# Fitting a minibinder to an archaeal class IV adenylate cyclase

A site that mixes greasy and charged side chains sets a binder two tasks at once: cover the hydrocarbon, and avoid stranding any charge away from water without a partner. This site, on a class IV adenylate cyclase from Archaea, posed that problem across strands, loops and a helix.

The target: MEVEIKAKIENRENVENKLRELGAIFVGEETEEDIYFQHPSRNFALTDEALRIRNGKVLTYKGPKVDKDTKSREEIEVNIENGNKMREILKKLGFVPVAKVRKIRRIYKIGEVTVSIDHLDLLGDFVEIECIGEYSSSRHKVFQLATLLELREFIRKSYLELLIEKIGRIKDQGL

The starting binder, 71 residues long: MSLEEYVKELLKKLKKAKAEDDPDGDYDFKAKVKRDKDGKLIIYVYIYNKNDDPDDEKNWEFLFKEVYEPQ

In silico complex, binder last:
């Protein structure tokens, strides 16, 4: 079971400094470009599902959230050799691309816990803390680290949900 | 609101949101309108880096799309 939480952060440098002080190891920086698709007849916003192609290389299905306190959900992933052909297959099946979520992710590890410092266009900076293992122990480790990092604004919504809500609010302002 | 007016206002509001919530980002927005096979007008919105040529569409990264629905 993967336990994961997300929080909005205002000062990325401060959080990264705290990670370094706690002995976290910087793993690397990567760009994640996720193109999300809508099912032709099932409203994924209502069913709490997602389908995406990441960086043209990984197809991911995410099922509904299983935990009210975290972002935990089942994921089915498969590597794909040709993202363009996979997009064509999805289009033929009636799926449509609806949004692209692009983030620059800086990854740290501290013990069994992974911390990601994310920057997203339009949305700003976030931290995700995740731990894989027995649920109770993993949850404790994740929330303990969140306290040490002084995280305050916790978010259950995915980056896709946040982006869609942001665009909706922008349109509601007189469009 | 006409399609042209809607697109201009959408881009203006996107720029405002970026300035408020992501001020350090070096990007801006572009849009194109295409008609789909069913005759609907689809607005495609893109992000591009301000340091790149804004008229070179190879620099445009897809962000989202929506159907234009006249009032």
């Amino acid at each position: 079971m993967e336990v994961e939480i997300k929080a909005k952060i205002e000062n990325r440098e401060n959080v990264e400094n705290k990670l370094r002080e706690l002995g976290a190891i910087f793993v690397g920086e990567e760009t994640e470009e996720d193109i999300y698709f809508q099912h032709p007849s099932r409203n994924f916003a209502l069913t709490d599902e997602a389908l995406r192609i990441r960086n043209g290389k990984v197809l991911t299905y995410k099922g509904p959230k299983v935990d009210k306190d975290t972002k935990s959900r089942e994921e089915i992933e498969v590597n794909i050799e040709n993202g363009n052909k996979m997009r064509e297959i999805l289009k033929k099946l009636g799926f449509v691309p609806v949004a692209k979520v692009r983030k620059i992710r800086r990854i740290y590890k501290i013990g069994e816990v992974t911390v990601s410092i994310d920057h997203l266009d339009l949305l700003g900076d976030f931290v995700e803390i995740e731990c894989i293992g027995e649920y109770s122990s993993s949850r404790h480790k994740v929330f303990q680290l969140a306290t040490l990092l002084e995280l305050r604004e916790f978010i259950r919504k995915s980056y896709l949900e946040l982006l869609i809500e942001k665009i909706g609010r922008i349109k509601d302002q007189g469009l | 609101m006409s399609l042209e007016e809607y697109v201009k206002e959408l881009l203006k509001k996107l720029k405002k949101a970026k300035a408020e919530d992501d001020p350090d980002g070096d990007y801006d927005f572009k849009a194109k309108v295409k008609r789909d096979k069913d005759g609907k007008l689809i607005i495609y919105v893109y992000i591009y880096n301000k340091n790149d040529d804004p008229d070179d569409e190879k620099n445009w990264e897809f962000l989202f799309k929506e159907v234009y629905e006249p009032q």

All structures and effects on binding here came from a prediction model, and none was measured.

The binder offered a helix and a sheet, meeting the target chiefly with that helix and its third strand. A script chose the mutations, always in the binder, and each design was compared with the template, the best design up to that point.

## Asp21Glu and Asp22Asn

Asp21, at the end of the binder's helix, formed a salt bridge with target Lys166. Asp22, in the next loop, hydrogen-bonded to target His119 and sat near the like-charged Asp121.

The variant was predicted to keep about the same affinity, and the template stayed. Glu21 paired with target Lys8 instead and lay against Leu122 and Leu123, while Asn22 kept the His119 bond. Trading one lysine for another may have been a roughly even exchange.

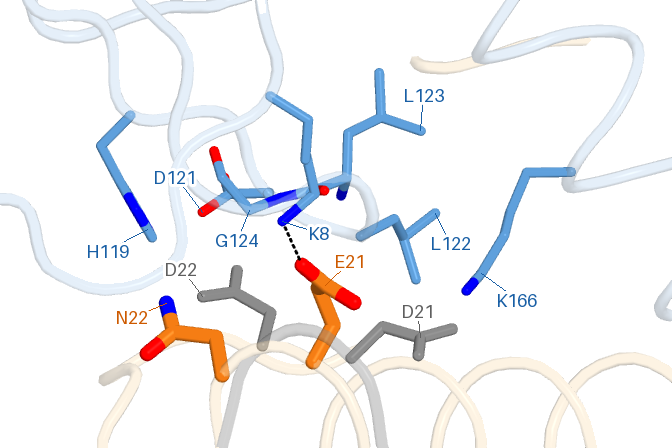
Asp21Glu and Asp22Asn near target Lys8, His119 and Lys166, with old side chains in gray, new ones in orange and target residues in blue. Here and below, any dashes link polar atoms that lie close in one sampled model; the description keeps to bonds found in a majority of the models.

## Leu14Met, Asp21Gln and Phe62Ala

In the helix, Leu14 grazed target Leu122 and Ile170, and Asp21 paired with Lys166. Phe62, on the third strand, covered target Val98, Ala99 and Lys100.

With these mutations, the modelled binder held the target less firmly, and they were dropped. The model could not place it reliably. Losing a charge and an aromatic ring could each have mattered.

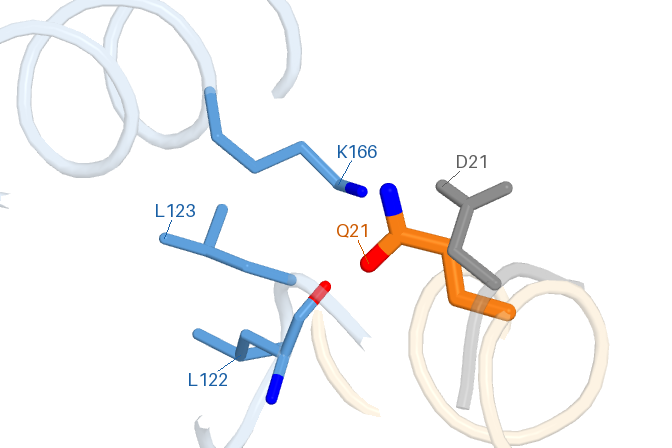
Asp21Gln, overlaid on the template's pose, near target Leu122, Leu123 and Lys166.

## Glu61Asn and Val67Thr

Both positions lay on the third strand. Glu61 bridged to target Lys100 but also sat near the negative Glu33; Val67 had no lasting contact.

The pair left the predicted hold tighter, and this design became the template. Neither new residue touched the target consistently. Relief from repulsion may have outweighed the lost salt bridge, though a contribution from Thr67 could not be excluded.

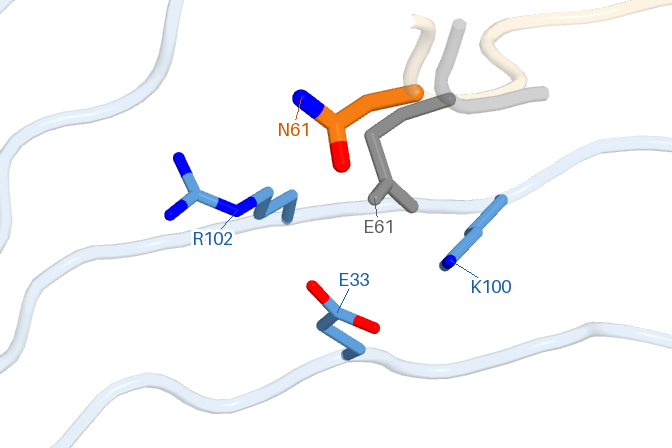
Glu61Asn near target Glu33, Lys100 and Arg102.

## Gly25Thr and Tyr27Lys

Gly25 sat in a loop, clear of the target. Tyr27, on the first strand, rested against target Asp121 and hydrogen-bonded to the backbone of Leu122.

With both in place, the binder was expected to bind better, and it became the template. Lys27 formed a salt bridge with Asp121, despite the target's positive Arg102 nearby. Binder Lys18 and Asp21 also gained contacts with that loop. Giving the carboxylate a counter-charge probably helped, although Thr25, still out of contact, could have reshaped the binder's own loop.

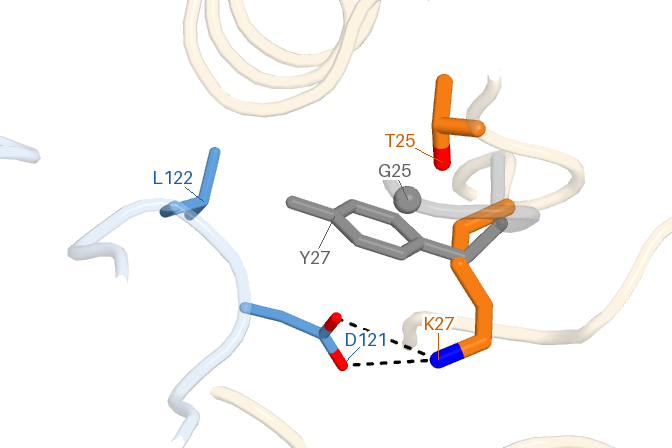
Tyr27Lys and Gly25Thr near target Asp121 and Leu122.

## Met1Gln and Lys16Thr

Met1, at the binder's tip, brushed target Gly174 and Leu175. Lys16, in the helix, made no regular contact.

This variant lost predicted affinity and was set aside. Neither new residue engaged the target, and binder Tyr6 and Leu10 came away from Leu175. The helix may have shifted off the target's tail.

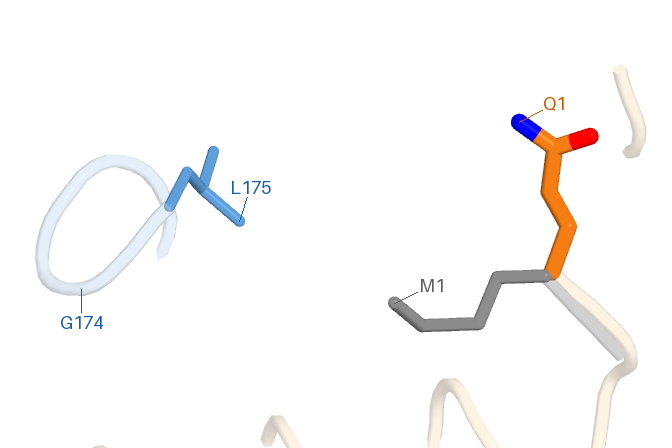
Met1Gln near target Gly174 and Leu175.

## Glu9Val and Leu10Tyr

These helix neighbors both leaned on target Leu175.

With the two mutations, the binder held the target less firmly in the model, so the template stayed. Both still reached Leu175, and Tyr10 added target Lys171, while binder Lys18 lost Leu122. The larger ring might have nudged the helix, but the contacts offered no clear explanation.

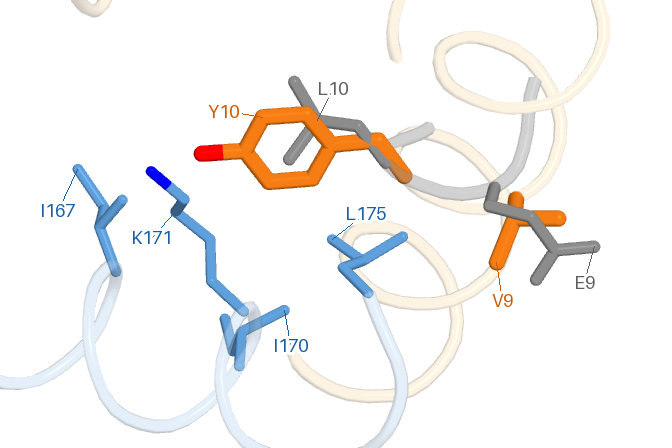
Leu10Tyr and Glu9Val near target Ile170, Lys171 and Leu175.

## Leu3Ala and Glu66Asp

Leu3, early in the helix, stayed off the target. Glu66, on the third strand, formed a salt bridge with target Lys171.

These mutations tightened the computed hold and were carried forward. Asp66 kept the bridge and nestled against the lysine, while binder Phe62 and Lys65 gained contacts with target Pro97 and Val98, respectively. The strand may have settled differently, although Ala3 could have acted indirectly.

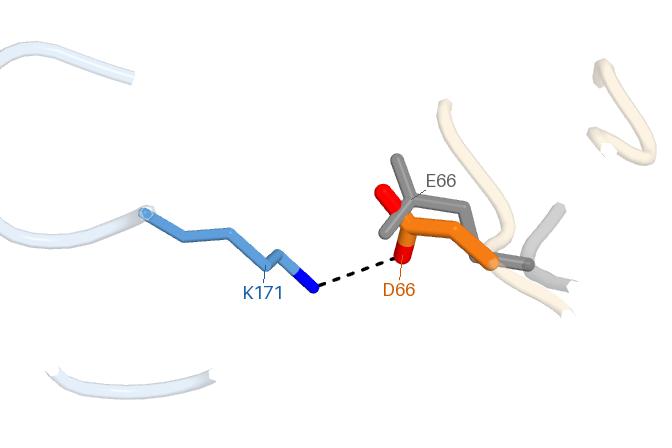
Glu66Asp beside target Lys171.

## Lys13Gln and Asp66Asn

Lys13 reached from the helix along target Gln173, Gly174 and Leu175, hydrogen-bonding to the Gln173 backbone. Asp66 paired with target Lys171.

With both replaced, the binder was predicted to bind far worse, and the template stood. No dependable pose emerged. Asparagine matches aspartate in size but cannot form a salt bridge, one plausible cause alongside the loss of Lys13.

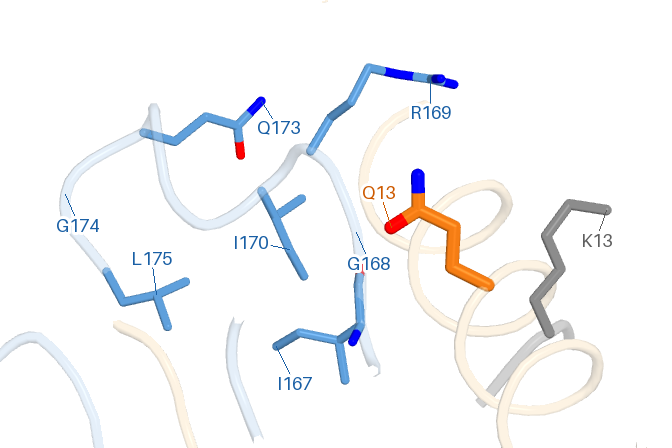
Lys13Gln near target Ile170, Gln173, Gly174 and Leu175.

## Leu14Met and Asp21Tyr

In this template's helix, Leu14 touched target Ile170 and Asp21 lay against Leu122.

The variant lost much of its predicted affinity and was discarded. Its position on the target was uncertain. A bulky ring may not have suited the end of the helix, but Met14, present for a second time in a design without a clear pose, was also suspect.

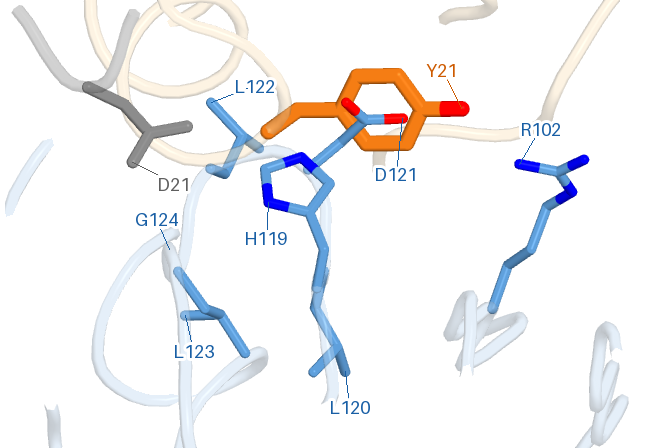
Asp21Tyr, overlaid on the template's pose, near target residues His119 through Gly124.

## Tyr6Asp and Lys18Leu

Tyr6, in the helix, rested on target Leu175. Further along, Lys18 touched Leu122 and formed a salt bridge with Asp121.

With these mutations, the modelled binder held far less firmly, and neither was kept. Asp6 left Leu175, as did binder Leu10 and Lys13. Leu18 still touched the target loop but could not pair with its charge. Both ends of the helix probably suffered.

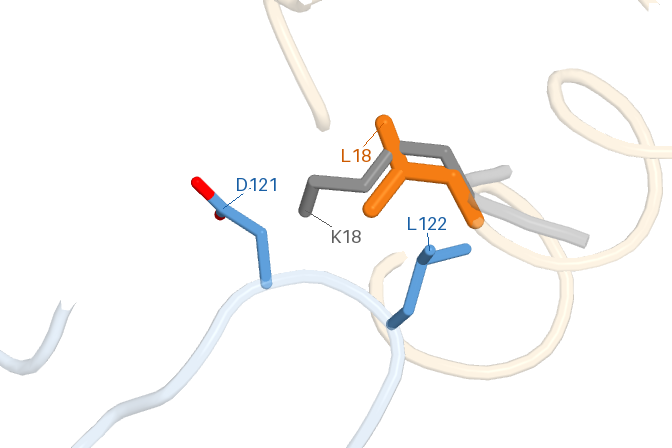
Lys18Leu beside target Asp121 and Leu122.

## Tyr6Leu and Leu63Tyr

Tyr6 again started against target Leu175. Leu63, on the third strand, shared a backbone hydrogen bond with target Lys100.

The pair left the predicted hold much looser, and the template remained. Leu6 still met Leu175. Tyr63 kept the backbone bond and reached target Leu122 and Leu163, but binder Leu14 and Ala17 lost Ile170. The ring may have wedged the helix away.

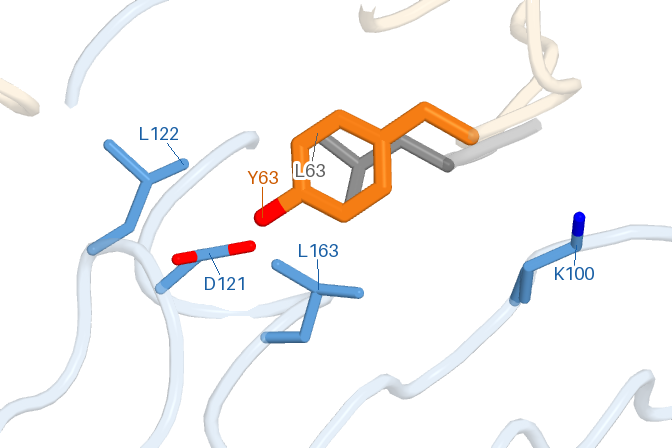
Leu63Tyr among target Lys100, Asp121, Leu122 and Leu163.

## Tyr6Leu, Lys16Thr and Asp66Glu

In the helix, Tyr6 contacted target Leu175 and Lys16 had no partner. Strand residue Asp66 bridged to target Lys171.

With all three in place, the binder was expected to bind better, and it became the template. Leu6 only skimmed Leu175 and Thr16 stayed clear. The restored Glu66 kept the bridge and also reached target Ile167. Binder Leu14 gained Leu122 and Ala17 bonded to Lys166, though Lys18 lost Asp121.

The helix may have found a better seat, but no single mutation could be credited. Leu6 and Thr16 had each appeared in a weaker design, which cast suspicion on their earlier companions, Tyr63 and Gln1.

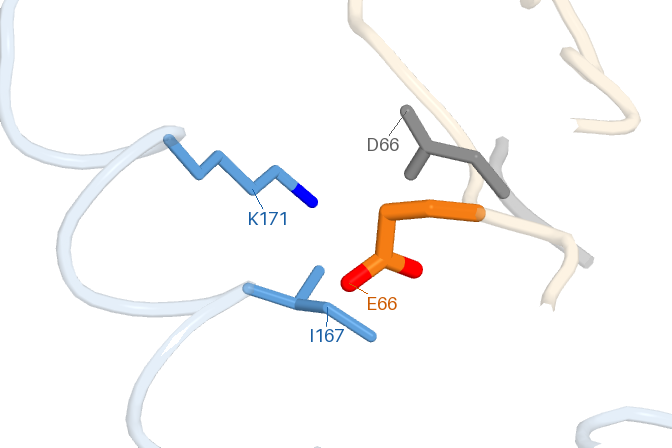
Asp66Glu beside target Ile167 and Lys171.

## Leu10Met and Asp21Asn

Leu10 lay against target Leu175. At the helix's far end, Asp21 bridged to target Lys166 and made a backbone hydrogen bond with Lys8.

Predicted affinity fell sharply, and the variant was dropped. Met10 moved to target Ile170, and Asn21 gave up both lysines for Leu123. Binder Lys13 also slipped off the target's tail. The missing charge was a likely contributor, consistent with glutamate having been tolerated here.

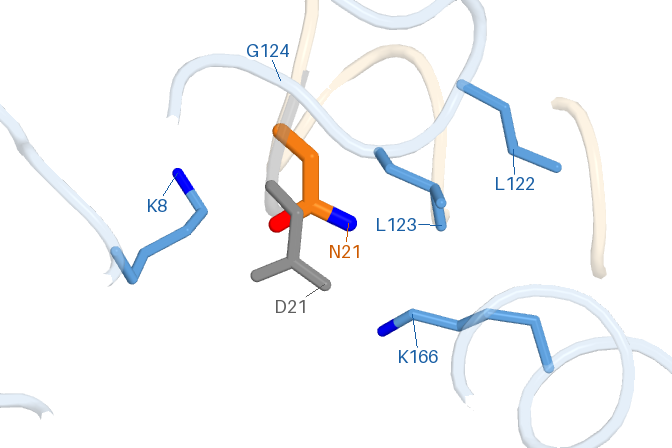
Asp21Asn near target Lys8, Leu123 and Lys166.

## Phe64Trp and Glu66Ala

On the third strand, Phe64 sat against target Ala99 and Ile167, while Glu66 touched Ile167 and paired with Lys171.

With these changes, the binder held far less firmly in the model, so the template stayed. Trp64 kept the same partners, whereas Ala66 reached nothing. The lost salt bridge was the most visible cost, though the larger ring may also have disturbed the fit.

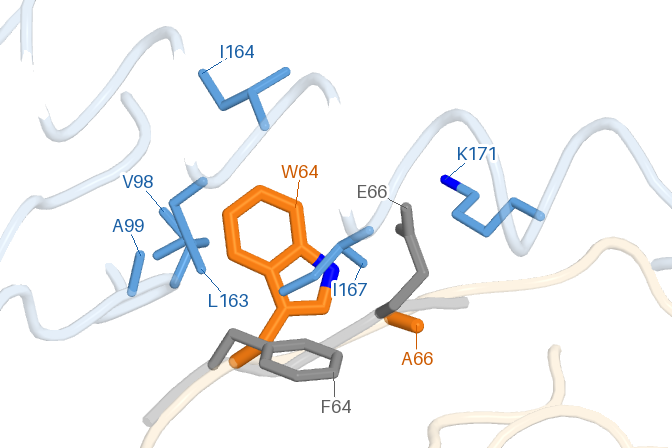
Phe64Trp and Glu66Ala near target Ala99, Ile167 and Lys171.

## Lys27Arg and Glu66Leu

Both strand residues made salt bridges, Lys27 with target Asp121 and Glu66 with Lys171. Glu66 also touched Ile167.

The mutations greatly loosened the computed hold and were rejected. Arg27 kept its bridge but came near the target's positive Arg102. Leu66 retained only Ile167, suggesting that hydrophobic contact could not replace the charge pair.

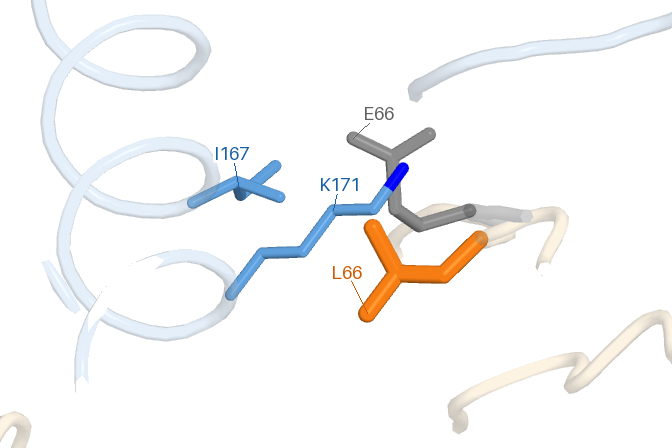
Glu66Leu near target Ile167 and Lys171.

## Glu9Met and Leu63Phe

Helix residue Glu9 leaned on target Leu175. Strand residue Leu63 touched Leu122 and bonded to the Lys100 backbone.

With both mutations, the binder was expected to bind worse, and the template was retained. Met9 merely grazed target Gly174. Phe63 kept the backbone bond and added Asp121 and Leu163, but binder Leu14 and Lys18 lost Leu122. As with tyrosine, a ring here seemed to gain contacts at the helix's expense.

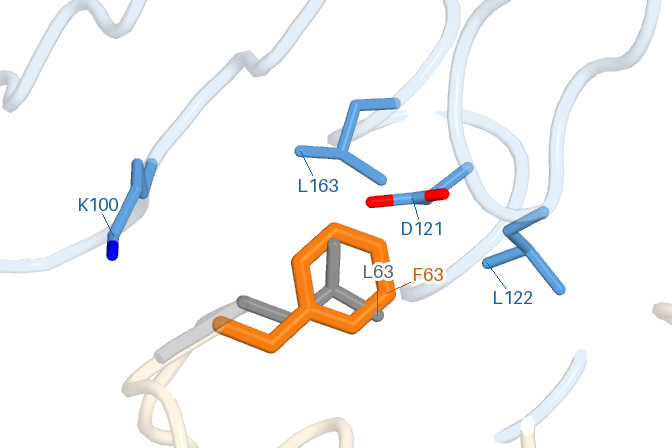
Leu63Phe among target Lys100, Asp121, Leu122 and Leu163.

## Lys27Arg and Phe62Leu

Lys27, on the first strand, paired with target Asp121. Phe62, on the third, covered Val98 and Ala99.

This variant suffered a large predicted loss of affinity and was not kept. Arg27 preserved the bridge, but Leu62 only brushed target Lys100, and the backbone bonds from binder Leu63 and Lys65 disappeared. The ring had probably helped hold the strands together, although Arg27 was never tested alone.

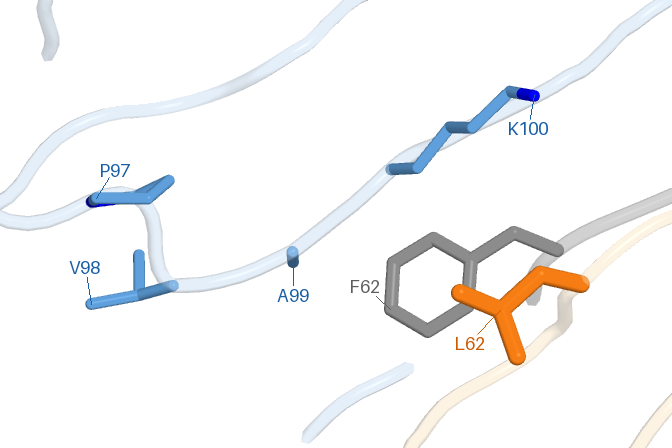
Phe62Leu beside target residues Pro97 through Lys100.

## Glu9Asp, Phe62Tyr and Phe64Asn

Helix residue Glu9 touched target Leu175. On the third strand, Phe62 covered Val98 and Ala99, and Phe64 met Ala99 and Ile167.

With these mutations, the binder was predicted to hold far less firmly, and the template stayed. The model settled on no trustworthy arrangement. A small polar Asn64 facing hydrophobic residues was a likely problem, but the three effects could not be separated.

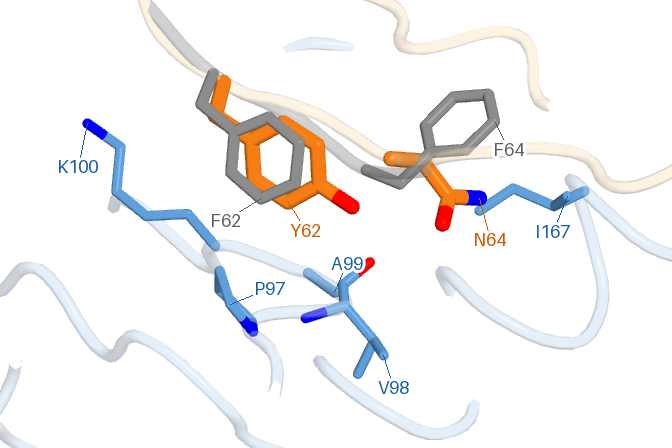
Phe62Tyr and Phe64Asn, overlaid on the template's pose, near target Val98, Ala99 and Ile167.

## What this target wants from a binder

The best design was the template produced by Tyr6Leu, Lys16Thr and Asp66Glu. It differed from the start by Leu3Ala, Tyr6Leu, Lys16Thr, Gly25Thr, Tyr27Lys, Glu61Asn and Val67Thr, and was predicted to bind far better, with a confidently modelled interface.

Its sequence: MSAEELVKELLKKLKTAKAEDDPDTDKDFKAKVKRDKDGKLIIYVYIYNKNDDPDDEKNWNFLFKETYEPQ

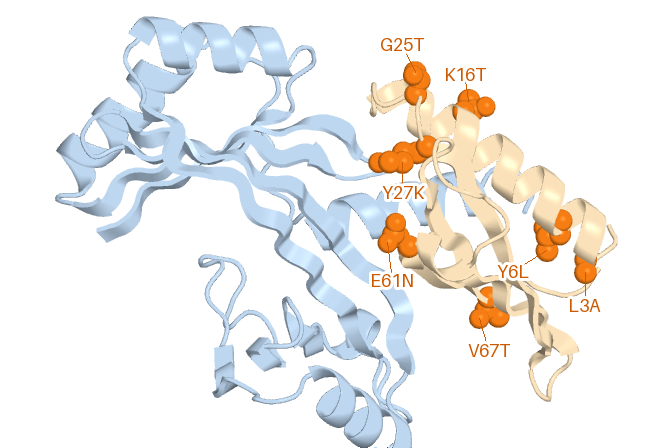
The final complex, with the target in pale blue, the binder in pale orange and side chains that differ from the start as orange spheres.

Because mutations came in groups, preferences at single positions remained inferences. The predictions favored a binder strand whose backbone paired with target Val98 and Lys100, with phenylalanines at 62 and 64 covering Val98, Ala99 and Ile167, and a leucine between them. Along the helix, they favored Leu10 and Leu14 against target Leu175, Ile170 and Leu122, with Glu9 and Lys13 lying along the tail.

Around that hydrophobic center, the predictions favored matched charges: an acid at binder position 66 for target Lys171, an acid at 21 for Lys166 or Lys8, and a lysine at 27 for Asp121. A neutral residue appeared to suit position 61, near target Glu33.

The changes to avoid, by these predictions, were neutralizing 21 or 66, replacing either phenylalanine, putting a ring at 63, and pulling the helix off target Leu175. Extra contacts at one position were a poor guide when its neighbors lost theirs.